# Side-chain replacements in a minibinder against acylphosphatase

The target is an acylphosphatase from Gammaproteobacteria, a small enzyme that hydrolyzes acyl phosphates.

Target sequence: MQKKAINCIVSGRVQGVGFRMSTSQQCKLLGLKGWVRNLDNGNVEVYVCGDQNLLIQIHKWLLHGPSLAKVINVECVNTDYQEYEDFSIR

Starting 90-residue minibinder: MSKEEKARKMANEILIVLFDVLVDIKDKKIYKSLEKINKEFLKAKNREEYVYLTKEAIKLLIKLLEKYPGNEDVELVKDTINMYKEKYKQ

In silico complex, binder last:
């Protein structure tokens, strides 16, 4: 099992549509840890760590988000793994 | 999709969006009211119950709009909830 981390910037109509709460629910279902937050520029930032295969799954989910999100772009980069106990909304 | 499933999905998505905005608003009374609605949602079994709970959730949106006039996040949530009402129109 490989534990990795990615940091993703999600752009589009992604605030005010339940994106943070939905991301948290997806990550908890997959056993992924980290956090999600709204950025002042209207984007959503997600840090997620865990099993590499599950990171691929959450990355694919972020391309669509919750049903009324209009995701234009998801830019994820590999980053340093940090230990988190859960997944939080900031 | 059945009328019952449409009603359930609409109620669920509205609850998610309201919980999401309350992360930022931090209104304890409205949050507790939303938690009560969510507990009843988890027990609900039919279309009539989902429709009732949706109406109760919209009353909380109205309280948010009255209590936080001009709040951009609450206005976005209002627009999103109106879109869900159109999406699941029966």
């Amino acid at each position: 099992m490989q534990k990795k981390a990615i940091n993703c910037i999600v752009s589009g109509r992604v605030q005010g549509v339940g994106f943070r709460m939905s991301t948290s629910q997806q990550c908890k279902l997959l056993g992924l840890k980290g956090w999600v937050r709204n950025l002042d520029n209207g984007n959503v930032e997600v840090y997620v760590c865990g099993d590499q295969n599950l990171l691929i799954q959450i990355h694919k989910w972020l391309l669509h988000g919750p049903s009324l999100a209009k995701v234009i772009n998801v830019e994820c980069v590999n980053t340093d793994y940090q230990e988190y106990e859960d997944f939080s909304i900031r | 999709m059945s009328k019952e499933e449409k009603a359930r999905k609409m109620a669920n998505e509205i609850l998610i969006v309201l919980f999401d905005v309350l992360v930022d608003i931090k209104d304890k009374k409205i949050y507790k009211s939303l938690e009560k609605i969510n507990k009843e949602f988890l027990k609900a079994k039919n279309r009539e119950e989902y429709v009732y709970l949706t109406k109760e959730a919209i009353k909380l949106l109205i309280k948010l709009l009255e209590k936080y006039p001009g709040n951009e996040d609450v206005e976005l949530v209002k627009d999103t909830i109106n879109m869900y009402k159109e999406k699941y129109k029966q």

The site on the target runs from a loop, Q15 to G18, into a helix carrying F19, R20, M21, S22 and Q25. It also takes in strand residue N38 and loop residues S67, L68 and I89. The binder faces it with helices 1 and 4.

All structures and outcomes here are computed rather than measured, and come from assessing the interface of each predicted complex. Every mutant is built on and compared with the working design, meaning the best so far. Replacements are always in the binder, and target residues are labeled as such.

## D20T and M83H

D20, in helix 1, lies against target G18, R20 and M21, hydrogen-bonds to the backbone of the latter two and forms a salt bridge with R20. M83, in helix 4, only grazes target R13 and L68.

With threonine and histidine in their places, predicted affinity decreases sharply, and no reliable complex emerges. Losing the well-connected carboxylate is the likelier cause, although the paired replacements cannot be separated.

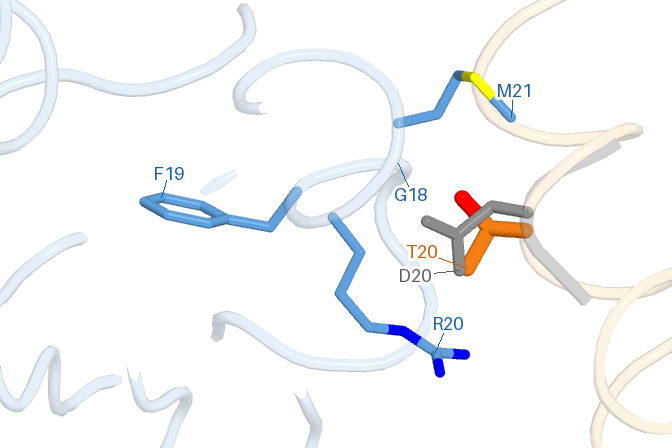
D20T beside target G18, F19, R20 and M21, with the old side chain in gray, the new in orange and target residues in blue. Dashes in these pictures mark polar contacts in a single prediction; a bond that most other predictions lack is treated as absent in the text.

## D20Q and V23E

This mutant exchanges the aspartate facing target R20 for a longer, neutral amide. It also puts glutamate at V23, a helix 1 residue resting on target I89.

Predicted affinity decreases greatly, leaving the binder's placement uncertain. An acid one turn along apparently cannot stand in for D20, and its charge may also be unwelcome beside the target's isoleucine.

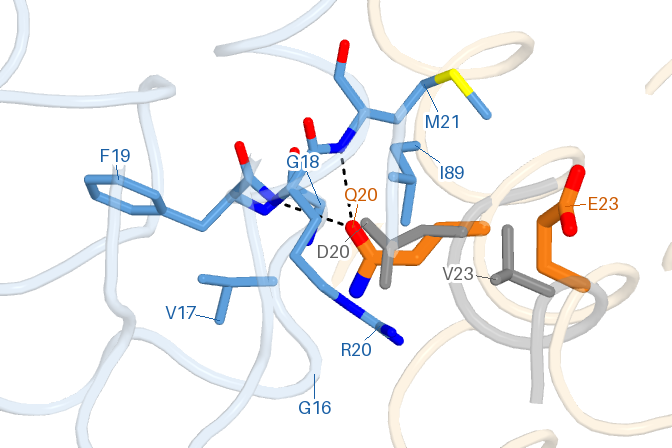
D20Q and V23E with target G16 through M21 and I89.

## T80I

T80, in helix 4, hydrogen-bonds to the backbone of target G16. Isoleucine keeps its branched shape but is larger and has no hydroxyl.

This replacement alone brings a large decrease in predicted affinity, with no well-defined bound arrangement. The backbone of the target loop probably suits a small polar neighbor better than a bulky hydrocarbon.

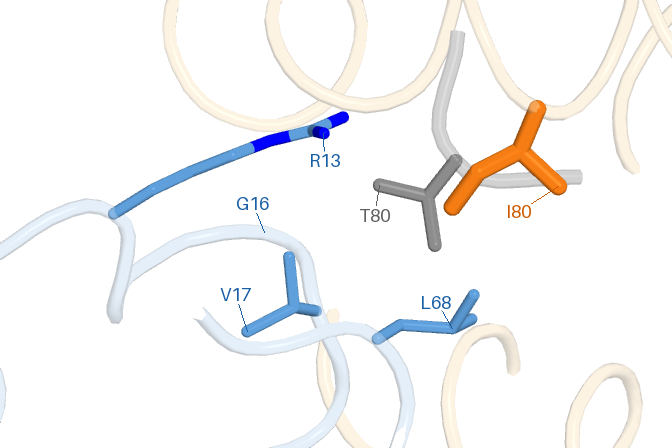
T80I near target R13, G16, V17 and L68.

## V17Y and D20Q

Binder V17, which meets target V17 from helix 1, becomes tyrosine, while glutamine replaces the D20 that engages target G18, R20 and M21.

Predicted affinity decreases steeply, and the docking is too uncertain to interpret. Tyrosine may crowd the loop, but both mutants containing D20Q fare similarly, so the missing aspartate could be explanation enough.

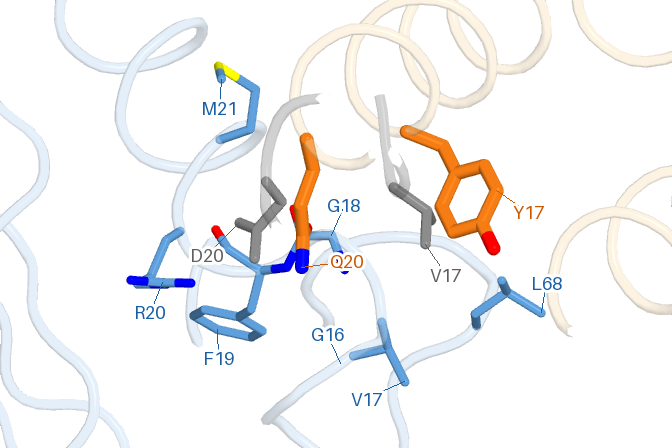
D20Q and V17Y with target G16 through M21 and L68.

## M83L

Leucine, also nonpolar but branched, replaces the M83 that brushes target R13 and L68.

Predicted affinity is essentially unchanged, and the starting sequence remains the working design. L83 makes the same faint contacts, suggesting that neither side chain contributes much at this edge of the interface.

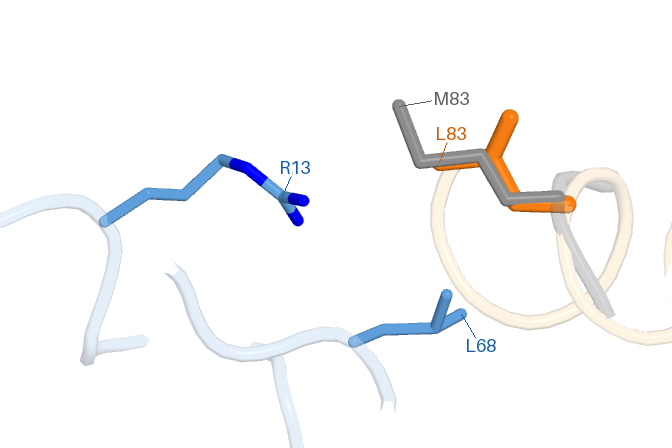
M83L beside target R13 and L68.

## D20Y and T80Q

Both old residues hydrogen-bond to the target's backbone, D20 at target R20 and M21, and T80 at target G16. Each receives a longer side chain.

The decrease in predicted affinity is large, and the binder finds no dependable position. Backbone hydrogen bonds demand precise spacing, which either replacement could upset.

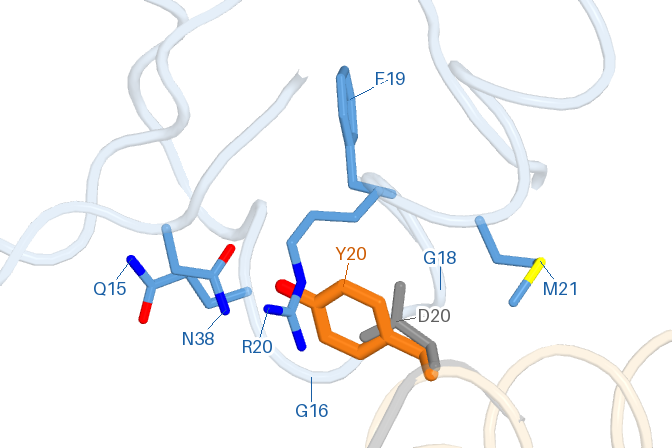
D20Y overlaid on the working design's pose, with target Q15, G16, G18 through M21 and N38.

## D24E

D24, in helix 1, forms a salt bridge with target R20. Glutamate preserves the charge and adds a methylene group.

Predicted affinity decreases sharply, and the model yields no trustworthy contacts. Charge alone seems insufficient. The shorter acid may be what lets binder D20 and D24 share the same arginine.

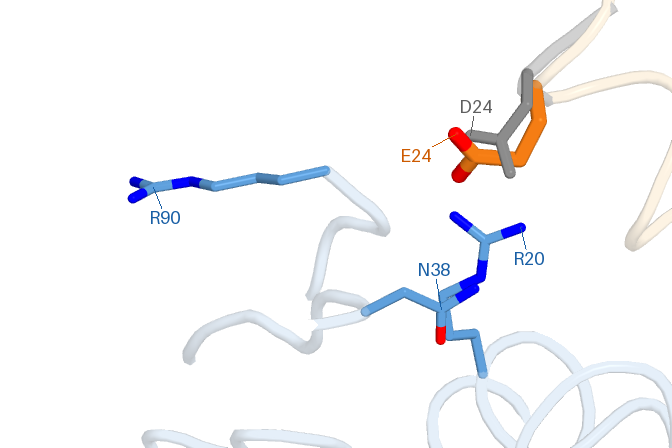
D24E overlaid on the working design's pose, with target R20, N38 and R90.

## F19L and M83A

Binder F19, in helix 1, leans on target M21, while M83 skims target R13 and L68. Both side chains become smaller.

Predicted affinity increases, and this mutant becomes the working design. L19 now makes only light contact with target M21, as A83 does with target L68. No new interaction accounts for the gain. Trimming bulk may help the helices settle, but neither replacement can be credited from this mutant alone.

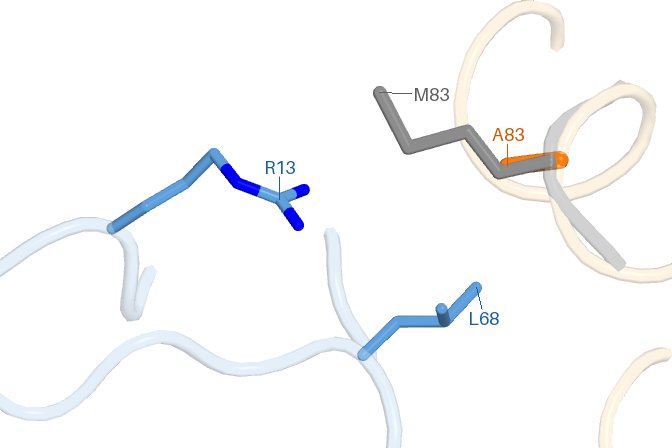
M83A beside target R13 and L68.

## V21L

Binder V21 lies in helix 1 and has no persistent contact with the target. Leucine enlarges it by a carbon.

The result is an increase in predicted affinity, and V21L is carried forward. L21 also lacks a lasting target partner, so the contacts do not explain the gain. Leucine's greater helix propensity, or better packing within the binder, might steady the neighboring D20.

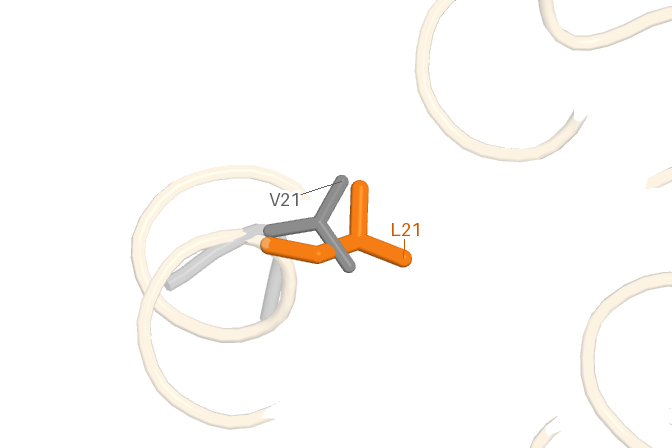
V21L, with no target residue close enough to be drawn.

## D20M

Methionine offers a flexible, nonpolar chain where D20 pairs with target R20 and bonds to the adjacent backbone.

Predicted affinity decreases greatly, with no credible bound structure. Since nothing else changes, this mutant isolates the importance of position 20. Nonpolar packing seems unable to replace the carboxylate's hydrogen bonds and charge.

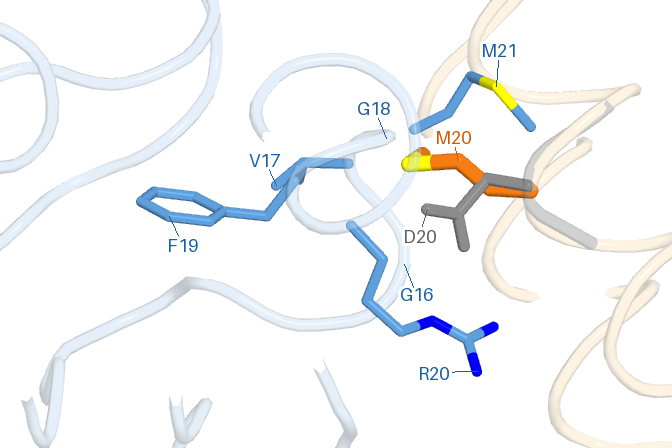
D20M overlaid on the working design's pose, with target G16 through M21.

## E13L

E13, in helix 1, hydrogen-bonds to target S67. Leucine removes its charge and polar tip.

A large decrease in predicted affinity follows. L13 lies against target L68 instead, and helix 4 loses the hydrogen bonds from T80 to target G16 and from K87 to target S67. These distant changes suggest a shift in how the binder sits, though they need not be what causes the decrease.

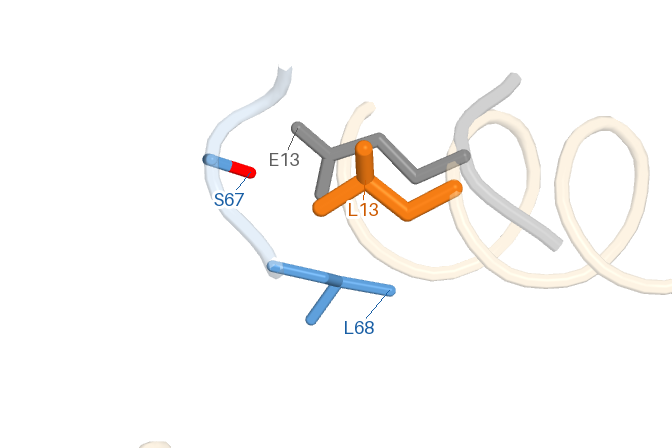
E13L beside target S67 and L68.

## I16A and A83L

In the working design, I16 of helix 1 nestles among target G18, M21 and Q25, while A83 scarcely reaches target L68. This mutant shrinks the former and enlarges the latter.

Predicted affinity decreases steeply. A16 only brushes target G18, M21 and S22, and D20 loses its packing against target M21. Closer contacts of L83 with target L68 and of binder V17 with target G18 do not compensate. Because leucine was tolerated at 83 earlier, the space left by I16A is the likelier cause, though it is not tested alone.

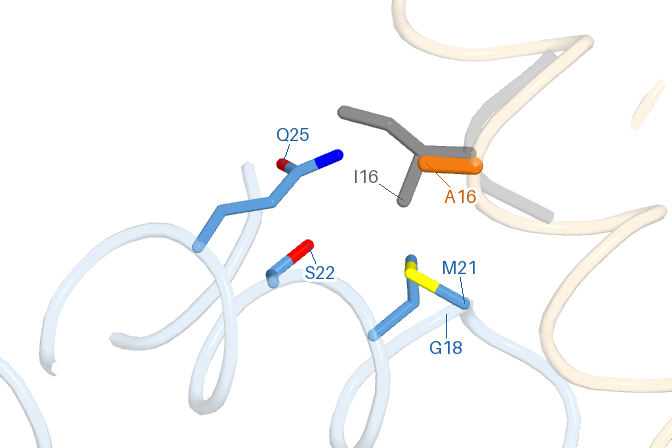
I16A among target G18, M21, S22 and Q25.

## V23R

Long, positively charged arginine replaces the compact V23 that sits against target I89.

Predicted affinity decreases, even though R23 keeps that contact, reaches target M21 and hydrogen-bonds to the backbone of target I89. The cost of confining a flexible chain, or of placing positive charge near target R20, may outweigh these additions.

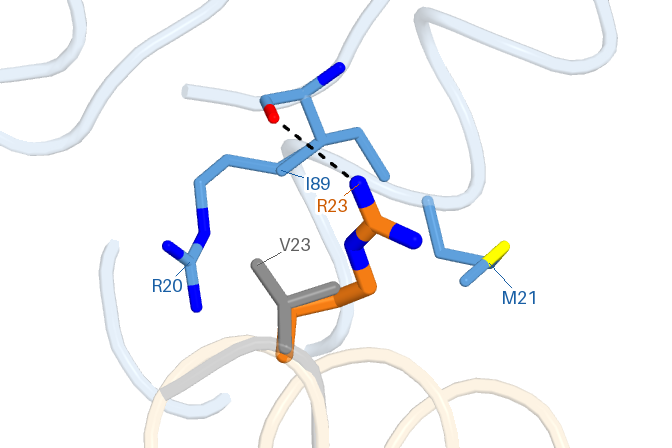
V23R with target R20, M21 and I89.

## L19F

L19, which in the current working design rests against target M21, reverts to the original phenylalanine.

Predicted affinity holds about level, so leucine stays. The ring contacts the same methionine, and either hydrophobic residue appears adequate. This hints that M83A mattered more in the earlier pair, although V21L has since changed the background.

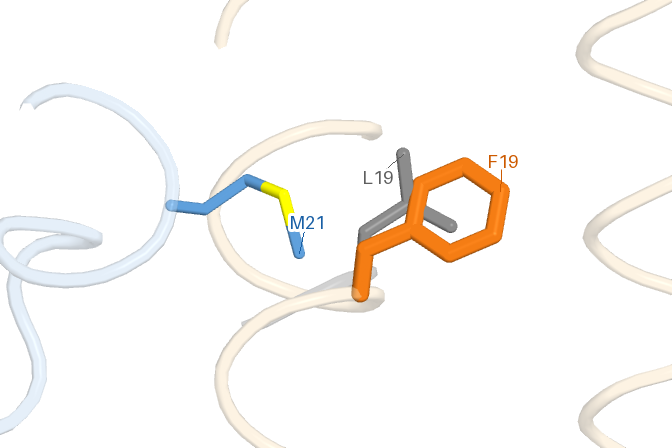
L19F beside target M21.

## V23F

The valine next to target I89 becomes phenylalanine, adding bulk without charge.

Here predicted affinity decreases. F23 touches both target M21 and I89, as arginine did. With a charged and a neutral replacement both losing ground despite wider contact, excess size is a more economical explanation than charge.

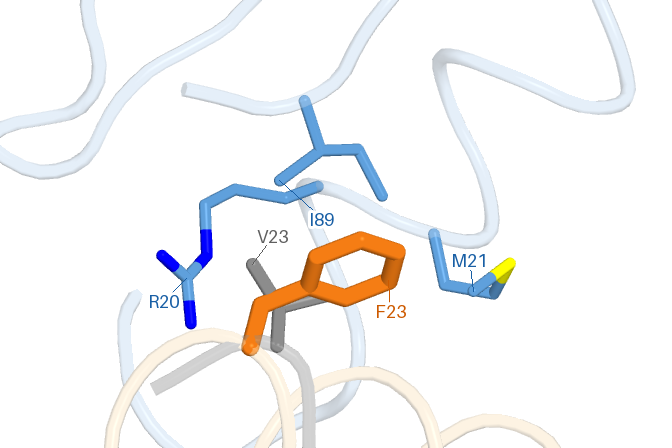
V23F with target R20, M21 and I89.

## E13I

Isoleucine, nonpolar and branched close to the backbone, replaces the E13 that hydrogen-bonds to target S67.

There is no appreciable change in predicted affinity, and E13 is retained. I13 meets target L68, while the bonds from T80 to target G16 and from K87 to target S67 disappear. E13L shows the same changes with a far poorer outcome, so these contacts do not explain the difference between the isomers.

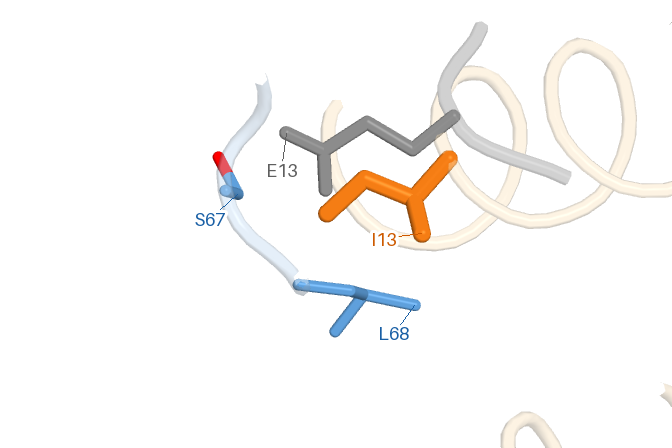
E13I beside target S67 and L68.

## Y84L

Y84, in helix 4, presses against target L68. Leucine substitutes a smaller aliphatic group for its ring and hydroxyl.

Predicted affinity increases, and Y84L joins the working design. L84 keeps the same partner, so the gain may reflect a neater fit between the leucines, with no hydroxyl to accommodate.

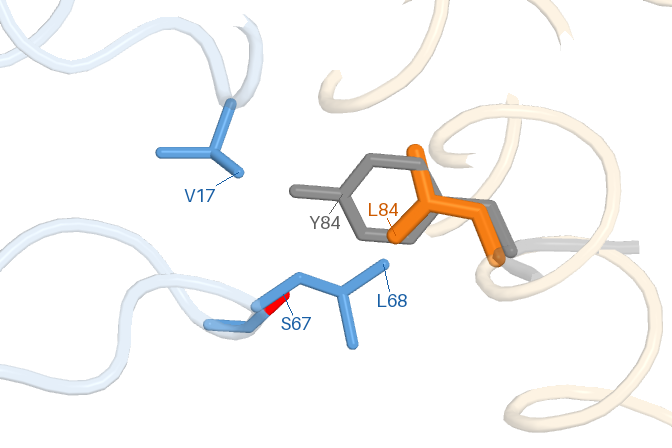
Y84L with target V17, S67 and L68.

## D20I

Isoleucine puts a branched hydrocarbon in place of the aspartate that contacts target G18, R20 and M21.

Predicted affinity decreases sharply, no convincing complex forms in the model, and D20 stays. As with the other replacements here, the likely problem is the absence of a short carboxylate able to engage both backbone and arginine.

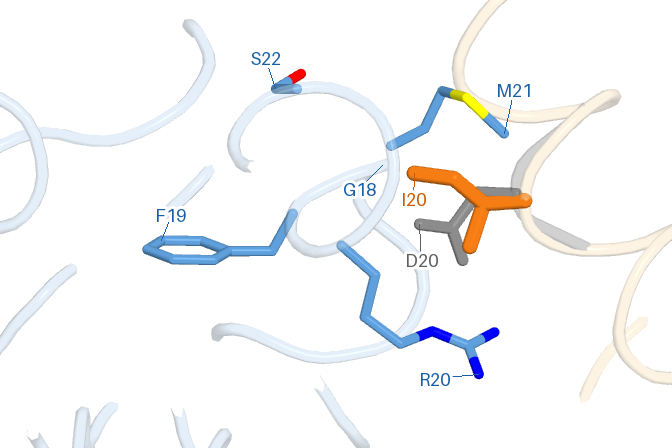
D20I overlaid on the working design's pose, with target G18 through S22.

## The design carrying F19L, V21L, M83A and Y84L

The best design overall combines these replacements. Its predicted affinity is far higher than that of the starting design, and its interface is modelled with confidence.

Final sequence: MSKEEKARKMANEILIVLLDLLVDIKDKKIYKSLEKINKEFLKAKNREEYVYLTKEAIKLLIKLLEKYPGNEDVELVKDTINALKEKYKQ

The original hydrogen bonds and salt bridges all remain. Packing now extends from I16 to target G18 and Q25, from L76 to target G16 and from T80 to target V17, although none of these binder residues is replaced.

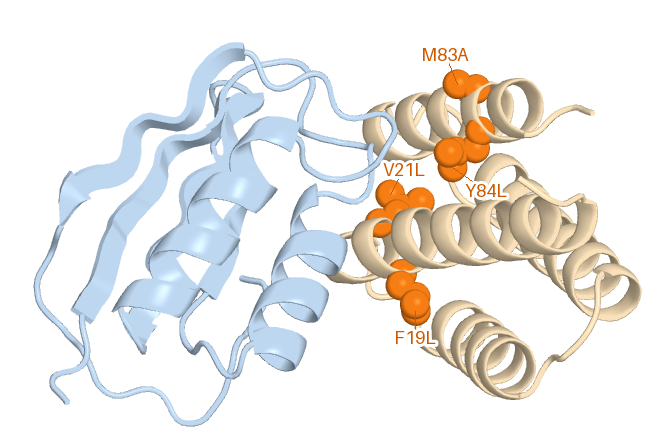
The final complex, with the target in pale blue, the binder in pale orange and side chains that differ from the start as orange spheres.

## What this target wants from a binder

The predictions favor short polar side chains where the target's loop turns into its helix. The clearest case is aspartate at binder position 20, whose charge suits both target R20 and the backbone amides at the start of that helix. They also favor aspartate over glutamate at 24, facing the same arginine, and threonine at 80, facing target G16.

Around this center, the predictions favor moderately sized hydrophobic residues: isoleucine at 16 and leucine or phenylalanine at 19 against target M21, valine at 23 against target I89, and leucine at 84 against target L68. Leucine at 21 appears to help indirectly, and alanine suffices at 83. Position 13 accepts glutamate or isoleucine. Binder V17 and K87 also contact the target, but neither is tested alone.

The changes to avoid are replacing D20, lengthening D24, enlarging T80 or V23, placing leucine at 13 and, probably, shrinking I16. Extra contacts alone are a poor guide, since the predicted gains all come from adjusting hydrophobic side chains around an intact polar center.